Engineer: A phenylalanine sits in a loop at this site, next to a proline and near a strand carrying arginine, tyrosine and methionine. The target is the lasso peptide biosynthesis B2 protein from Sphingomonas, possibly just one domain of it.

Target sequence: MYWQLLPHATICAASDRLILLDRRQDRYLMVPGRIADSVTDWLMAEATKDAPETLIELLQIGGTLGKDDPQPSNADRVEVAVPQTLAAGIAVRDIDGSRNLLSIIRLVAGTWLGLRSRGFDHMLRRIDRQAVAISATTSAAALTGIAAYDRERRYVPLARNCLLDSLAQYRWLDRAGIGCRLVFGVTGAPFAAHCWLQSDDTILNDSYEHVSRFTPILAL

Starting 67-residue minibinder: MRRRRREERELEEALAELRRRRDAGDPAAAEALELAEEVLEQPGYRVTVERSRDSGLWWSIFPRRYD

This is the structural model for those sequences.
């Protein structure tokens, strides 16, 4: 059995730099340029040959490689189509037609506390376990839910943050039975990391102009 | 507190080593240094050094999510 990336690690190419996300440690690693071609070839081989020795030394210390069981392909966790169309001009209404200030306060505070006390990986694993088949919904329903969140979020005394808010919004939509994807993306020159929510045909909580600068590195 | 001071010391030592190697003409050191300096100019990230057997220095970049 050859070395494979474990489920908490994904790699993408952004701005001619190869970047690894380690969900367990909430960190990014830049793969040195001198081994980038070897690492790319290894990823393309999908566990039919061993990883480059330099990569093994570094990532085995971090616990991101294993040999015991077959692992999901890196491509399956990284390759996601970013919608080019924002559904601008769609009339958006509250899902329940009421204000839910206390619910939004509790949701944002709970998400913040979960990130701080349980950690990044714990919160993402909850999404994976809760990825029950949800009926396809229109982008209008998802955008309506986001609008209801945004209306009350403005009264919550916590600074907006792409991770905090994307997780809270995901959970808000999930409570309403509305499915979406949480996507993490990176740029390589200079390095930056960002996350957002999208449906099949629109970006729910950001602009295409902003998101299109990032290369997806993890899609949940 | 002790972990943060150790990390800061290790980062400064790695940067000094890379500067010496860049000045001596090592292109891998120049690449590693450029990447680290780009990230360190931004307030939203913490950087620590990773070392490999072949004398490569890698950077771990931690988004500051809860500050």
């Amino acid at each position: 059995m050859y070395w494979q990336l474990l489920p908490h690690a994904t790699i993408c190419a952004a701005s001619d730099r190869l970047i690894l996300l380690d969900r367990r440690q909430d960190r990014y690693l830049m793969v040195p340029g001198r081994i980038a071609d070897s690492v790319t070839d290894w990823l393309m081989a999908e566990a039919t040959k061993d990883a480059p020795e330099t990569l093994i030394e570094l990532l085995q210390i971090g616990g991101t490689l294993g040999k015991d069981d077959p692992q999901p392909s890196n491509a399956d966790r990284v390759e996601v189509a970013v919608p080019q169309t924002l559904a601008a001009g769609i009339a958006v209404r509250d899902i329940d037609g009421s204000r839910n200030l206390l619910s939004i306060i509790r949701l944002v505070a709970g998400t913040w506390l979960g990130l701080r006390s349980r950690g990044f990986d714990h919160m993402l694993r909850r999404i994976d376990r809760q990825a029950v088949a949800i009926s396809a919904t229109t982008s209008a329903a998802a955008l309506t839910g986001i609008a209801a969140y945004d209306r009350e979020r403005r009264y919550v005394p916590l600074a907006r943050n792409c991770l905090l808010d994307s997780l809270a919004q995901y959970r808000w939509l999930d409570r309403a039975g509305i499915g979406c994807r949480l996507v993490f993306g990176v740029t390589g020159a200079p390095f930056a990391a960002h996350c957002w929510l999208q449906s099949d045909d629109t970006i729910l909580n950001d602009s295409y102009e902003h998101v299109s600068r990032f290369t997806p590195i993890l899609a949940l | 507190m002790r972990r943060r001071r150790r990390e800061e010391r290790e980062l400064e030592e790695a940067l000094a080593e890379l500067r010496r190697r860049r000045d001596a003409g090592d292109p891998a050191a120049a690449e590693a240094l450029e990447l680290a300096e780009e990230v360190l100019e931004q307030p939203g990230y913490r950087v620590t050094v990773e070392r490999s057997r072949d004398s490569g220095l890698w950077w771990s970049i931690f988004p500051r999510r809860y500050d």

How does the binder sit there?

Analyst: All structures and outcomes here are computed, and none comes from a binding experiment. The binder's second strand pairs with the backbone of target Tyr28, its second helix lies by target Arg17 and Met30, and its Tyr45 and Ile61 meet that phenylalanine, Phe191. Each new design is compared with the parent, the best design so far.

Engineer: What does p.Val39Pro do, in the binder's second helix?

Analyst: It makes a far poorer predicted binder, so the parent stays. Val39 only grazes target Phe191, yet with proline there is no reliable pose. Proline lacks the amide hydrogen a helix needs, so the likely cause is a distorted helix.

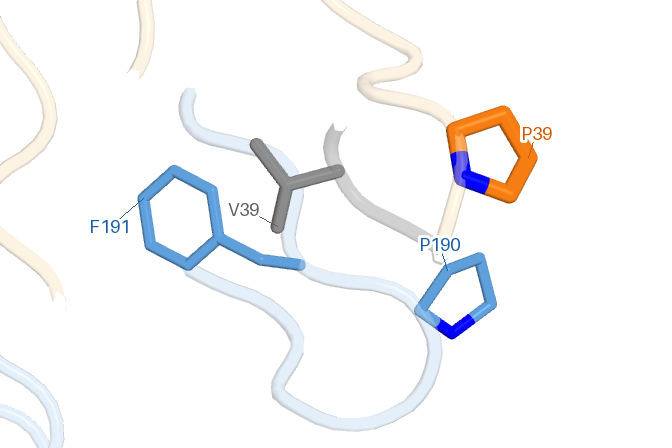
The p.Val39Pro site beside target Pro190 and Phe191, with the old side chain gray, the new one orange and target residues blue. Each close-up shows one of several predicted models, with close polar atoms joined by dashes; the text follows the consensus of the predictions, so the two can differ.

Engineer: And p.Pro63Phe, in the second strand?

Analyst: That design is a poorer predicted binder and is dropped. Pro63 rests against target Tyr28. Phenylalanine adds a backbone hydrogen bond there and reaches target Met30 and Phe191, but the pose shifts, and binder Arg53 and Ser60 lose their hydrogen bonds. The larger ring may fit only at the expense of contacts elsewhere.

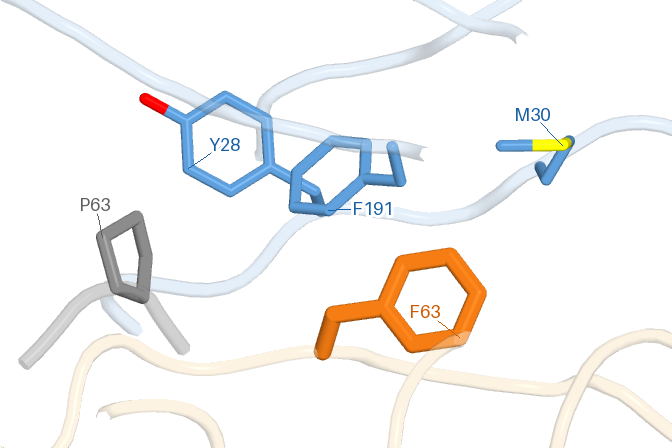
The p.Pro63Phe site with target Tyr28, Met30 and Phe191, the old binder laid onto the new pose.

Engineer: What about p.Glu31Ala, in the second helix?

Analyst: The result is a much poorer predicted binder, also set aside. Glu31 hydrogen-bonds to the backbone of target Gly33, whereas alanine holds no lasting contact. It removes both a polar group and a negative charge, and this design cannot tell us which matters.

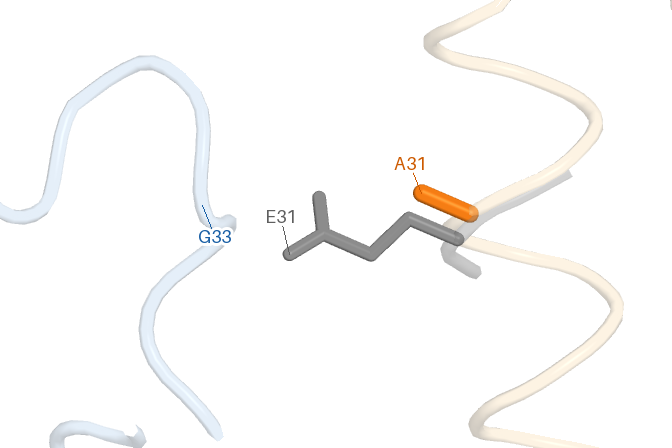
The p.Glu31Ala site beside target Gly33.

Engineer: How do p.Glu38Ile and p.Phe62Ile fare together?

Analyst: They give a far poorer predicted binder, and neither is kept. In the parent, helical Glu38 forms a salt bridge with target Arg17 and touches Pro190, while Phe62, in the second strand, lies against target Arg27. The variant has no dependable pose, and either mutation could be responsible.

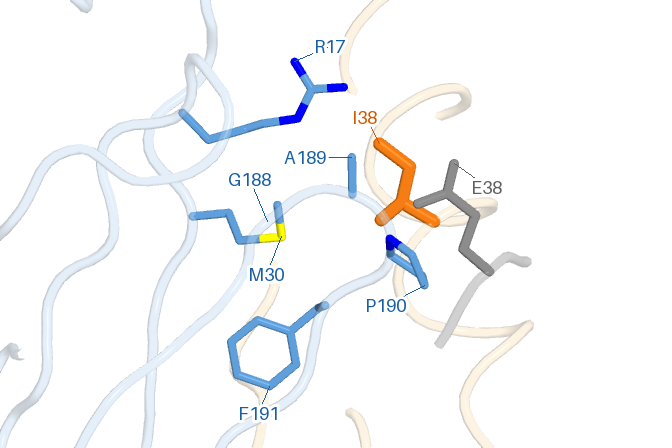
The p.Glu38Ile site with target Arg17, Met30 and the Gly188 to Phe191 loop.

Engineer: Take p.Tyr45Ala, p.Ser60Lys, p.Pro63Leu and p.Arg65Tyr as a set.

Analyst: This is a much poorer predicted binder with no trustworthy pose, so the parent stands. In the parent, Tyr45 of the first strand touches target Phe191 and bonds to the Ala193 backbone. Ser60 bonds to target Arg27, Pro63 meets Tyr28, and Arg65 pairs with Asp26. Lysine near an arginine could be repelled, but so much changes that no single cause emerges.

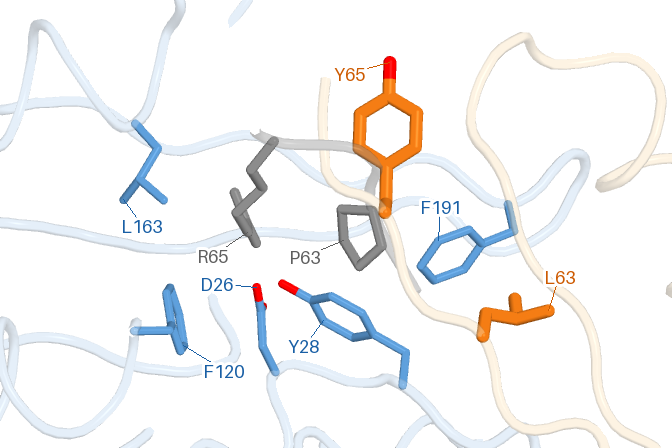
The p.Arg65Tyr and p.Pro63Leu sites near target Asp26, Tyr28, Phe120, Leu163 and Phe191, the variant laid onto the parent's pose.

Engineer: What happens with p.Arg65Phe alone, in the binder's tail?

Analyst: It is a poorer predicted binder and goes no further. Arginine forms a salt bridge with target Asp26 while lying against Phe120 and Leu163. Phenylalanine keeps Leu163, touches Cys162 and gains a backbone hydrogen bond to Asn161, but loses Asp26 and Phe120. The spot seems to suit a long side chain with a positive tip.

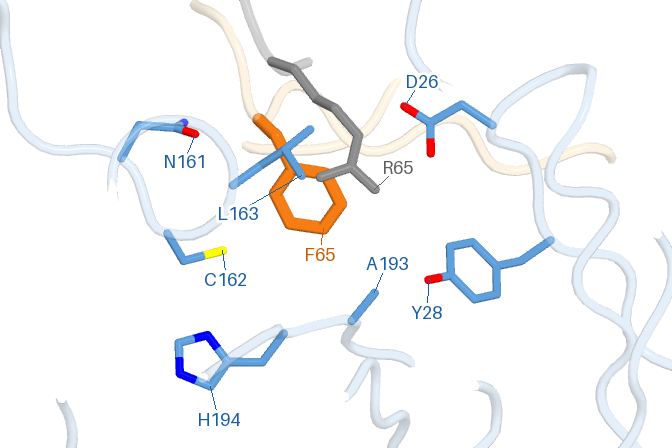
The p.Arg65Phe site with target Asp26, Tyr28, Asn161, Cys162 and Leu163.

Engineer: And p.Glu38Ser by itself?

Analyst: That yields a better predicted binder, which becomes the parent. Glutamate's salt bridge with target Arg17 disappears, and serine merely brushes Pro190, so the contacts don't explain the gain. A small residue may simply fit more easily beside this target loop.

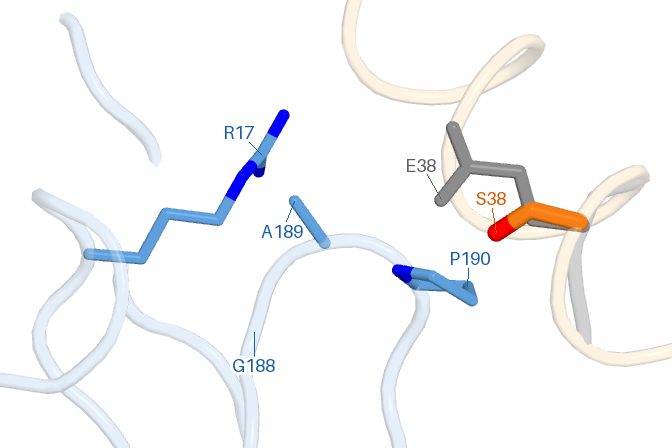
The p.Glu38Ser site with target Arg17, Gly188, Ala189 and Pro190.

Engineer: What comes of p.Leu35Gln with p.Leu57Ile?

Analyst: A better predicted binder, and both mutations carry forward. In the helix, Leu35 touches target Met30, and glutamine keeps that contact while reaching Arg17, plausibly a good neighbour for a polar group. Strand position 57 goes from no stable contact to grazing target Pro32. Binder Trp59 also gains a backbone hydrogen bond with target Met30, extending the strand pairing. The credit can't be divided between the two.

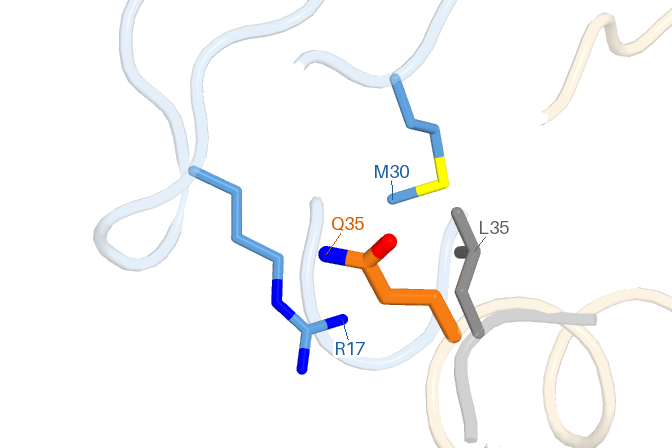
The p.Leu35Gln site with target Arg17 and Met30.

Engineer: How does p.Glu31Gln compare with that parent?

Analyst: It is a far poorer predicted binder and is discarded. Glutamine retains the hydrogen bond to target Gly33, but binder Gln35 loses target Arg17, and binder Trp59 loses its pairing with Met30. Since alanine and glutamine both fare badly, the negative charge probably matters, with target Arg17 and Arg34 nearby.

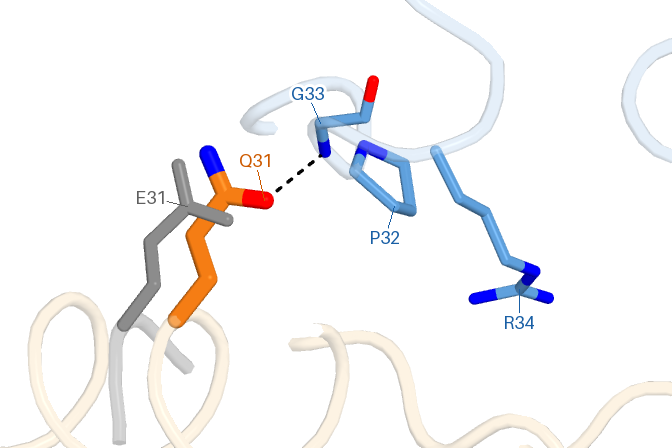
The p.Glu31Gln site with target Pro32, Gly33 and Arg34.

Engineer: Consider p.Ala32Gln, p.Gln35Asp, p.Arg51Ala and p.Trp58Leu together.

Analyst: The combination is a better predicted binder and takes over as parent. In the helix, Gln32 reaches target Pro32, where alanine had no steady contact, and Asp35 adds a salt bridge to target Arg17 while keeping Met30. In the first strand, Ala51 settles against target Leu58, which arginine only skimmed. Binder Trp58 spreads across a hydrophobic patch that includes target Val31, Pro32 and Ile35. Its leucine replacement covers less, touching target Leu29, Leu58 and Leu59. Charge pairing and a closer fit may both help, but no mutation is isolated.

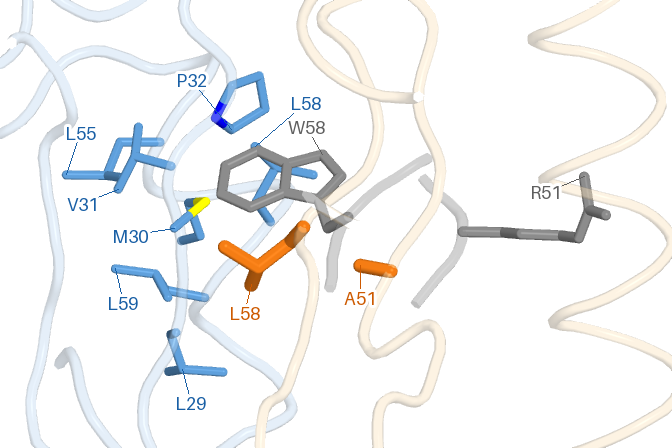
The p.Trp58Leu and p.Arg51Ala sites with target Leu29 to Pro32, Leu55, Leu58 and Leu59.

Engineer: What do p.Val39Leu and p.Glu50Asp do?

Analyst: They make a poorer predicted binder, leaving the parent in place. Leucine touches target Phe191 as valine does. In the first strand, aspartate preserves the salt bridge with target Arg27 but loses glutamate's contact with Leu29, and binder Ala51 comes off target Leu58. The shorter acid might weaken that packing, though the leucine could contribute too.

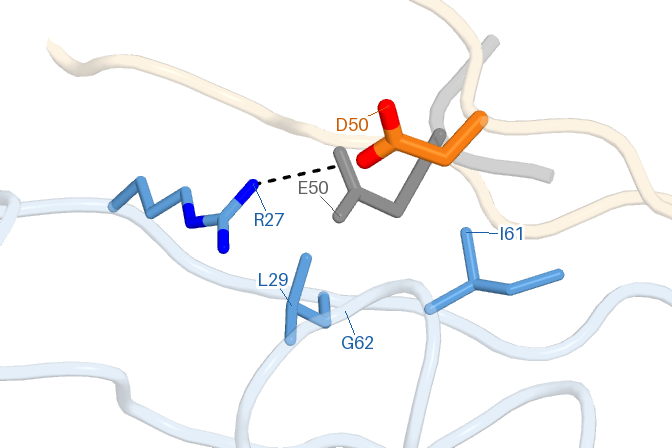
The p.Glu50Asp site with target Arg27, Leu29, Ile61 and Gly62.

Engineer: And p.Ile61Leu with p.Pro63Arg, both in the second strand?

Analyst: That pair gives a much poorer predicted binder and is rejected. The parent's Ile61 pairs with the backbone of target Tyr28 and touches Phe191, while Pro63 sits against Tyr28. No convincing pose remains. Leucine favors strands less than isoleucine, and arginine puts a long charged chain in place of a compact ring, so either could disturb the pairing.

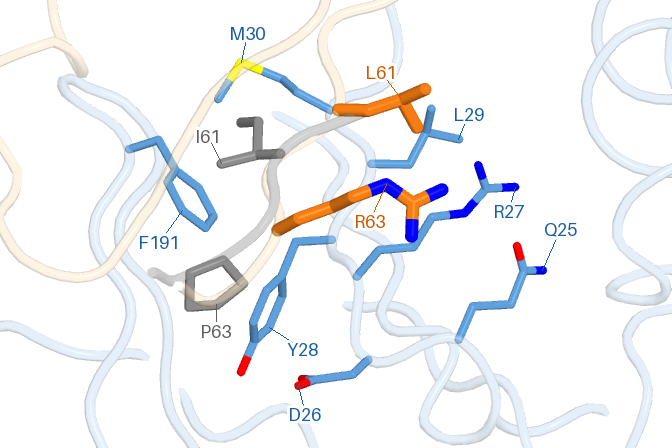
The p.Ile61Leu and p.Pro63Arg sites with target Gln25 to Met30 and Phe191.

Engineer: What about p.Gln32Leu, p.Leu58Trp, p.Trp59Ile and p.Ile61Ala?

Analyst: The design is a far poorer predicted binder, so none is retained. Binder Leu32 still touches target Pro32, Trp58 regains broad hydrophobic contact, and positions 59 and 61 keep their backbone bonds. However, Ala61 no longer reaches target Phe191, binder Glu50 loses target Leu29, and binder Glu31 loses the salt bridge it has with target Arg17 in this parent. Those losses may outweigh the tryptophan's wider coverage.

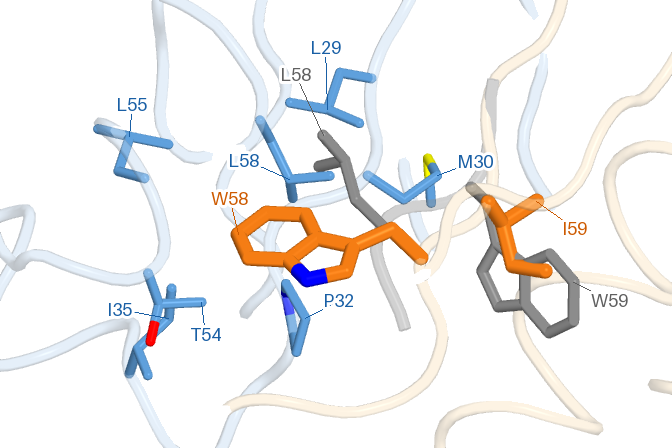
The p.Leu58Trp and p.Trp59Ile sites with target Leu29, Met30, Pro32, Ile35, Thr54, Leu55 and Leu58.

Engineer: How do p.Asp54Glu and p.Phe62His turn out?

Analyst: As a predicted binder, this one is about equal to the parent, which stays. In the loop between the strands, Asp54 scarcely touches target Arg34, and Glu54 bonds to it through the backbone. Histidine lies against target Arg27 as phenylalanine does, suggesting that either flat ring can serve.

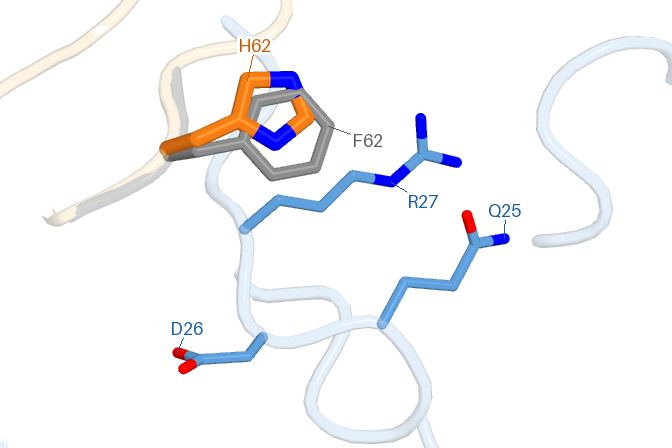
The p.Phe62His site with target Gln25, Asp26 and Arg27.

Engineer: Take p.Asp35Met, p.Gln42Val, p.Ser60Asp and p.Ile61Tyr.

Analyst: A far poorer predicted binder results, without a reliable pose, and it is dropped. Methionine cannot reproduce Asp35's salt bridge to target Arg17, nor valine the hydrogen bond from loop residue Gln42 to the target Phe191 backbone. Ser60's bond to target Arg27 and Ile61's fit against Phe191 are also at stake. The individual effects remain unresolved.

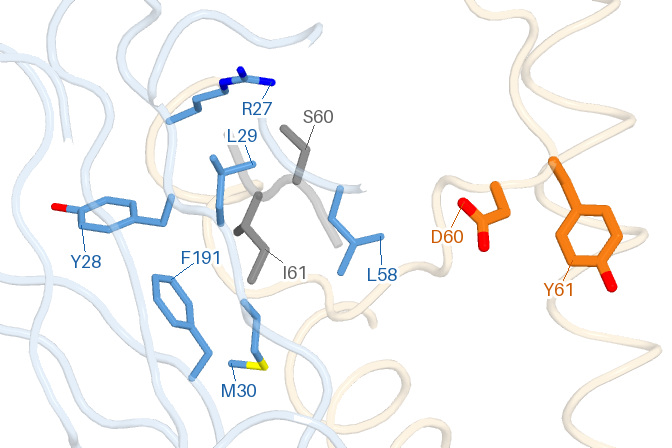
The p.Ile61Tyr and p.Ser60Asp sites with target Arg27 to Met30, Leu58 and Phe191, the variant laid onto the parent's pose.

Engineer: And p.Gln42Tyr, p.Glu50Gln, p.Ser55Ile and p.Pro63Leu?

Analyst: Again the design is a much poorer predicted binder, with no credible pose, and the parent holds. The mutations remove the charge that pairs with target Arg27 and enlarge the residues meeting target Phe191, Thr54 and Tyr28. Every design replacing Pro63 so far fares worse, though only the phenylalanine comes alone.

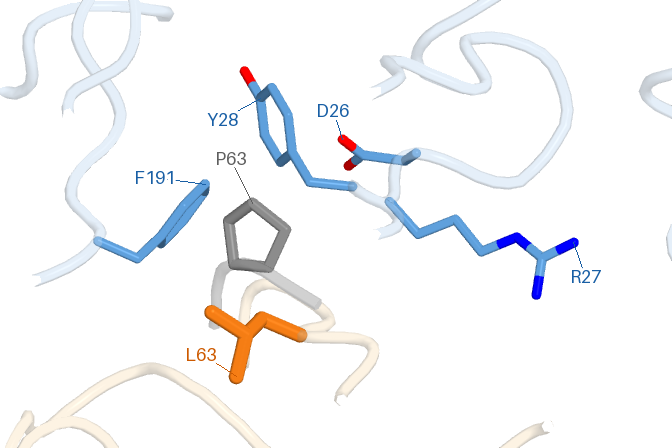
The p.Pro63Leu site with target Asp26, Arg27, Tyr28 and Phe191, the variant laid onto the parent's pose.

Engineer: What follows from p.Gln32Arg, p.Ser38Met, p.Ser60Glu and p.Tyr66Met?

Analyst: They produce a far poorer predicted binder and are not adopted. Met38 gains contacts with target Arg17, Ala189 and Phe191, and Glu60 turns a hydrogen bond with target Arg27 into a salt bridge. In the tail, Met66 keeps target Leu115 and trades Arg116 for Trp112 and Leu164. But Arg32, replacing the glutamine against target Pro32, brings a positive charge near target Arg34, and binder Glu31 loses its salt bridge to Arg17. Repulsion and crowding are both plausible.

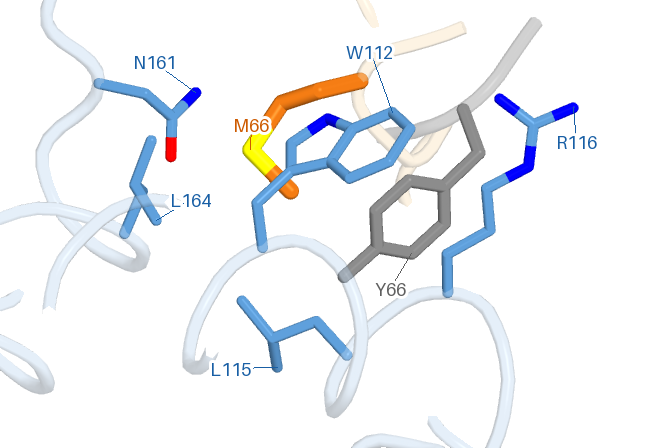
The p.Tyr66Met site with target Trp112, Leu115, Arg116, Asn161 and Leu164.

Engineer: What about p.Gln42Asn with p.Ile57Leu?

Analyst: That is a poorer predicted binder, so the parent is unchanged. Asparagine, one carbon shorter, loses the hydrogen bond to the target Phe191 backbone. Leu57 meets target Pro32 more fully than isoleucine, but binder Ala51 and Arg53 both leave target Leu58. Reach may matter at position 42, although the two effects can't be separated.

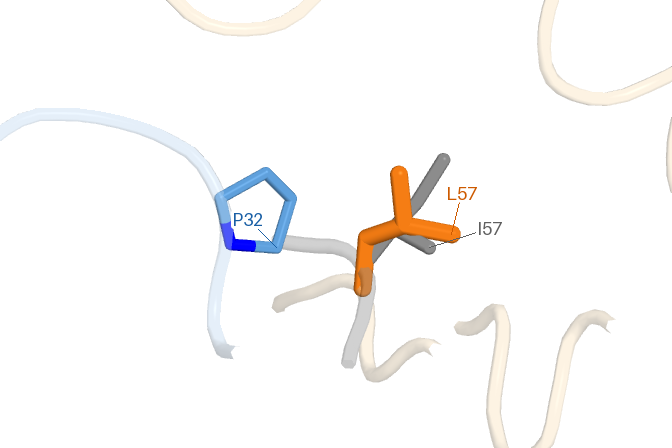
The p.Ile57Leu site beside target Pro32.

Engineer: Which design comes out best overall?

Analyst: The one carrying p.Ala32Gln, p.Leu35Asp, p.Glu38Ser, p.Arg51Ala, p.Leu57Ile and p.Trp58Leu relative to the start. It is a far better predicted binder than the starting design, and its interface is modelled with confidence.

Final sequence: MRRRRREERELEEALAELRRRRDAGDPAAAEQLEDAESVLEQPGYRVTVEASRDSGILWSIFPRRYD

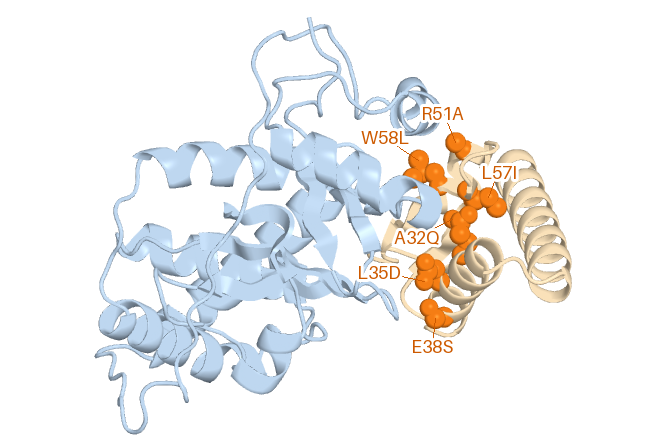
The final complex, with the target pale blue, the binder pale orange and side chains that differ from the start as orange spheres.

Engineer: So what does this target want from a binder?

Analyst: The predictions favor a strand that pairs with target Tyr28 and Met30 through binder Ile61 and Trp59, with compact Pro63 against Tyr28. They favor acids at binder positions 31 and 35 facing target Arg17, glutamate at 50 facing Arg27, and arginine at 65 facing Asp26. Target Phe191 is met by binder Val39, Tyr45 and Ile61, with Gln42 bonding to its backbone. Small serine suits binder position 38, while alanine at 51 and leucine at 58 fit the target's leucine patch, though the support for those two comes only from combined mutations.

The clearest things to avoid are proline within the helix, a neutral residue at binder position 31, and phenylalanine at 63 or 65. More tentatively, avoid positive charge near target Arg34 and shorter side chains at binder positions 42 and 50.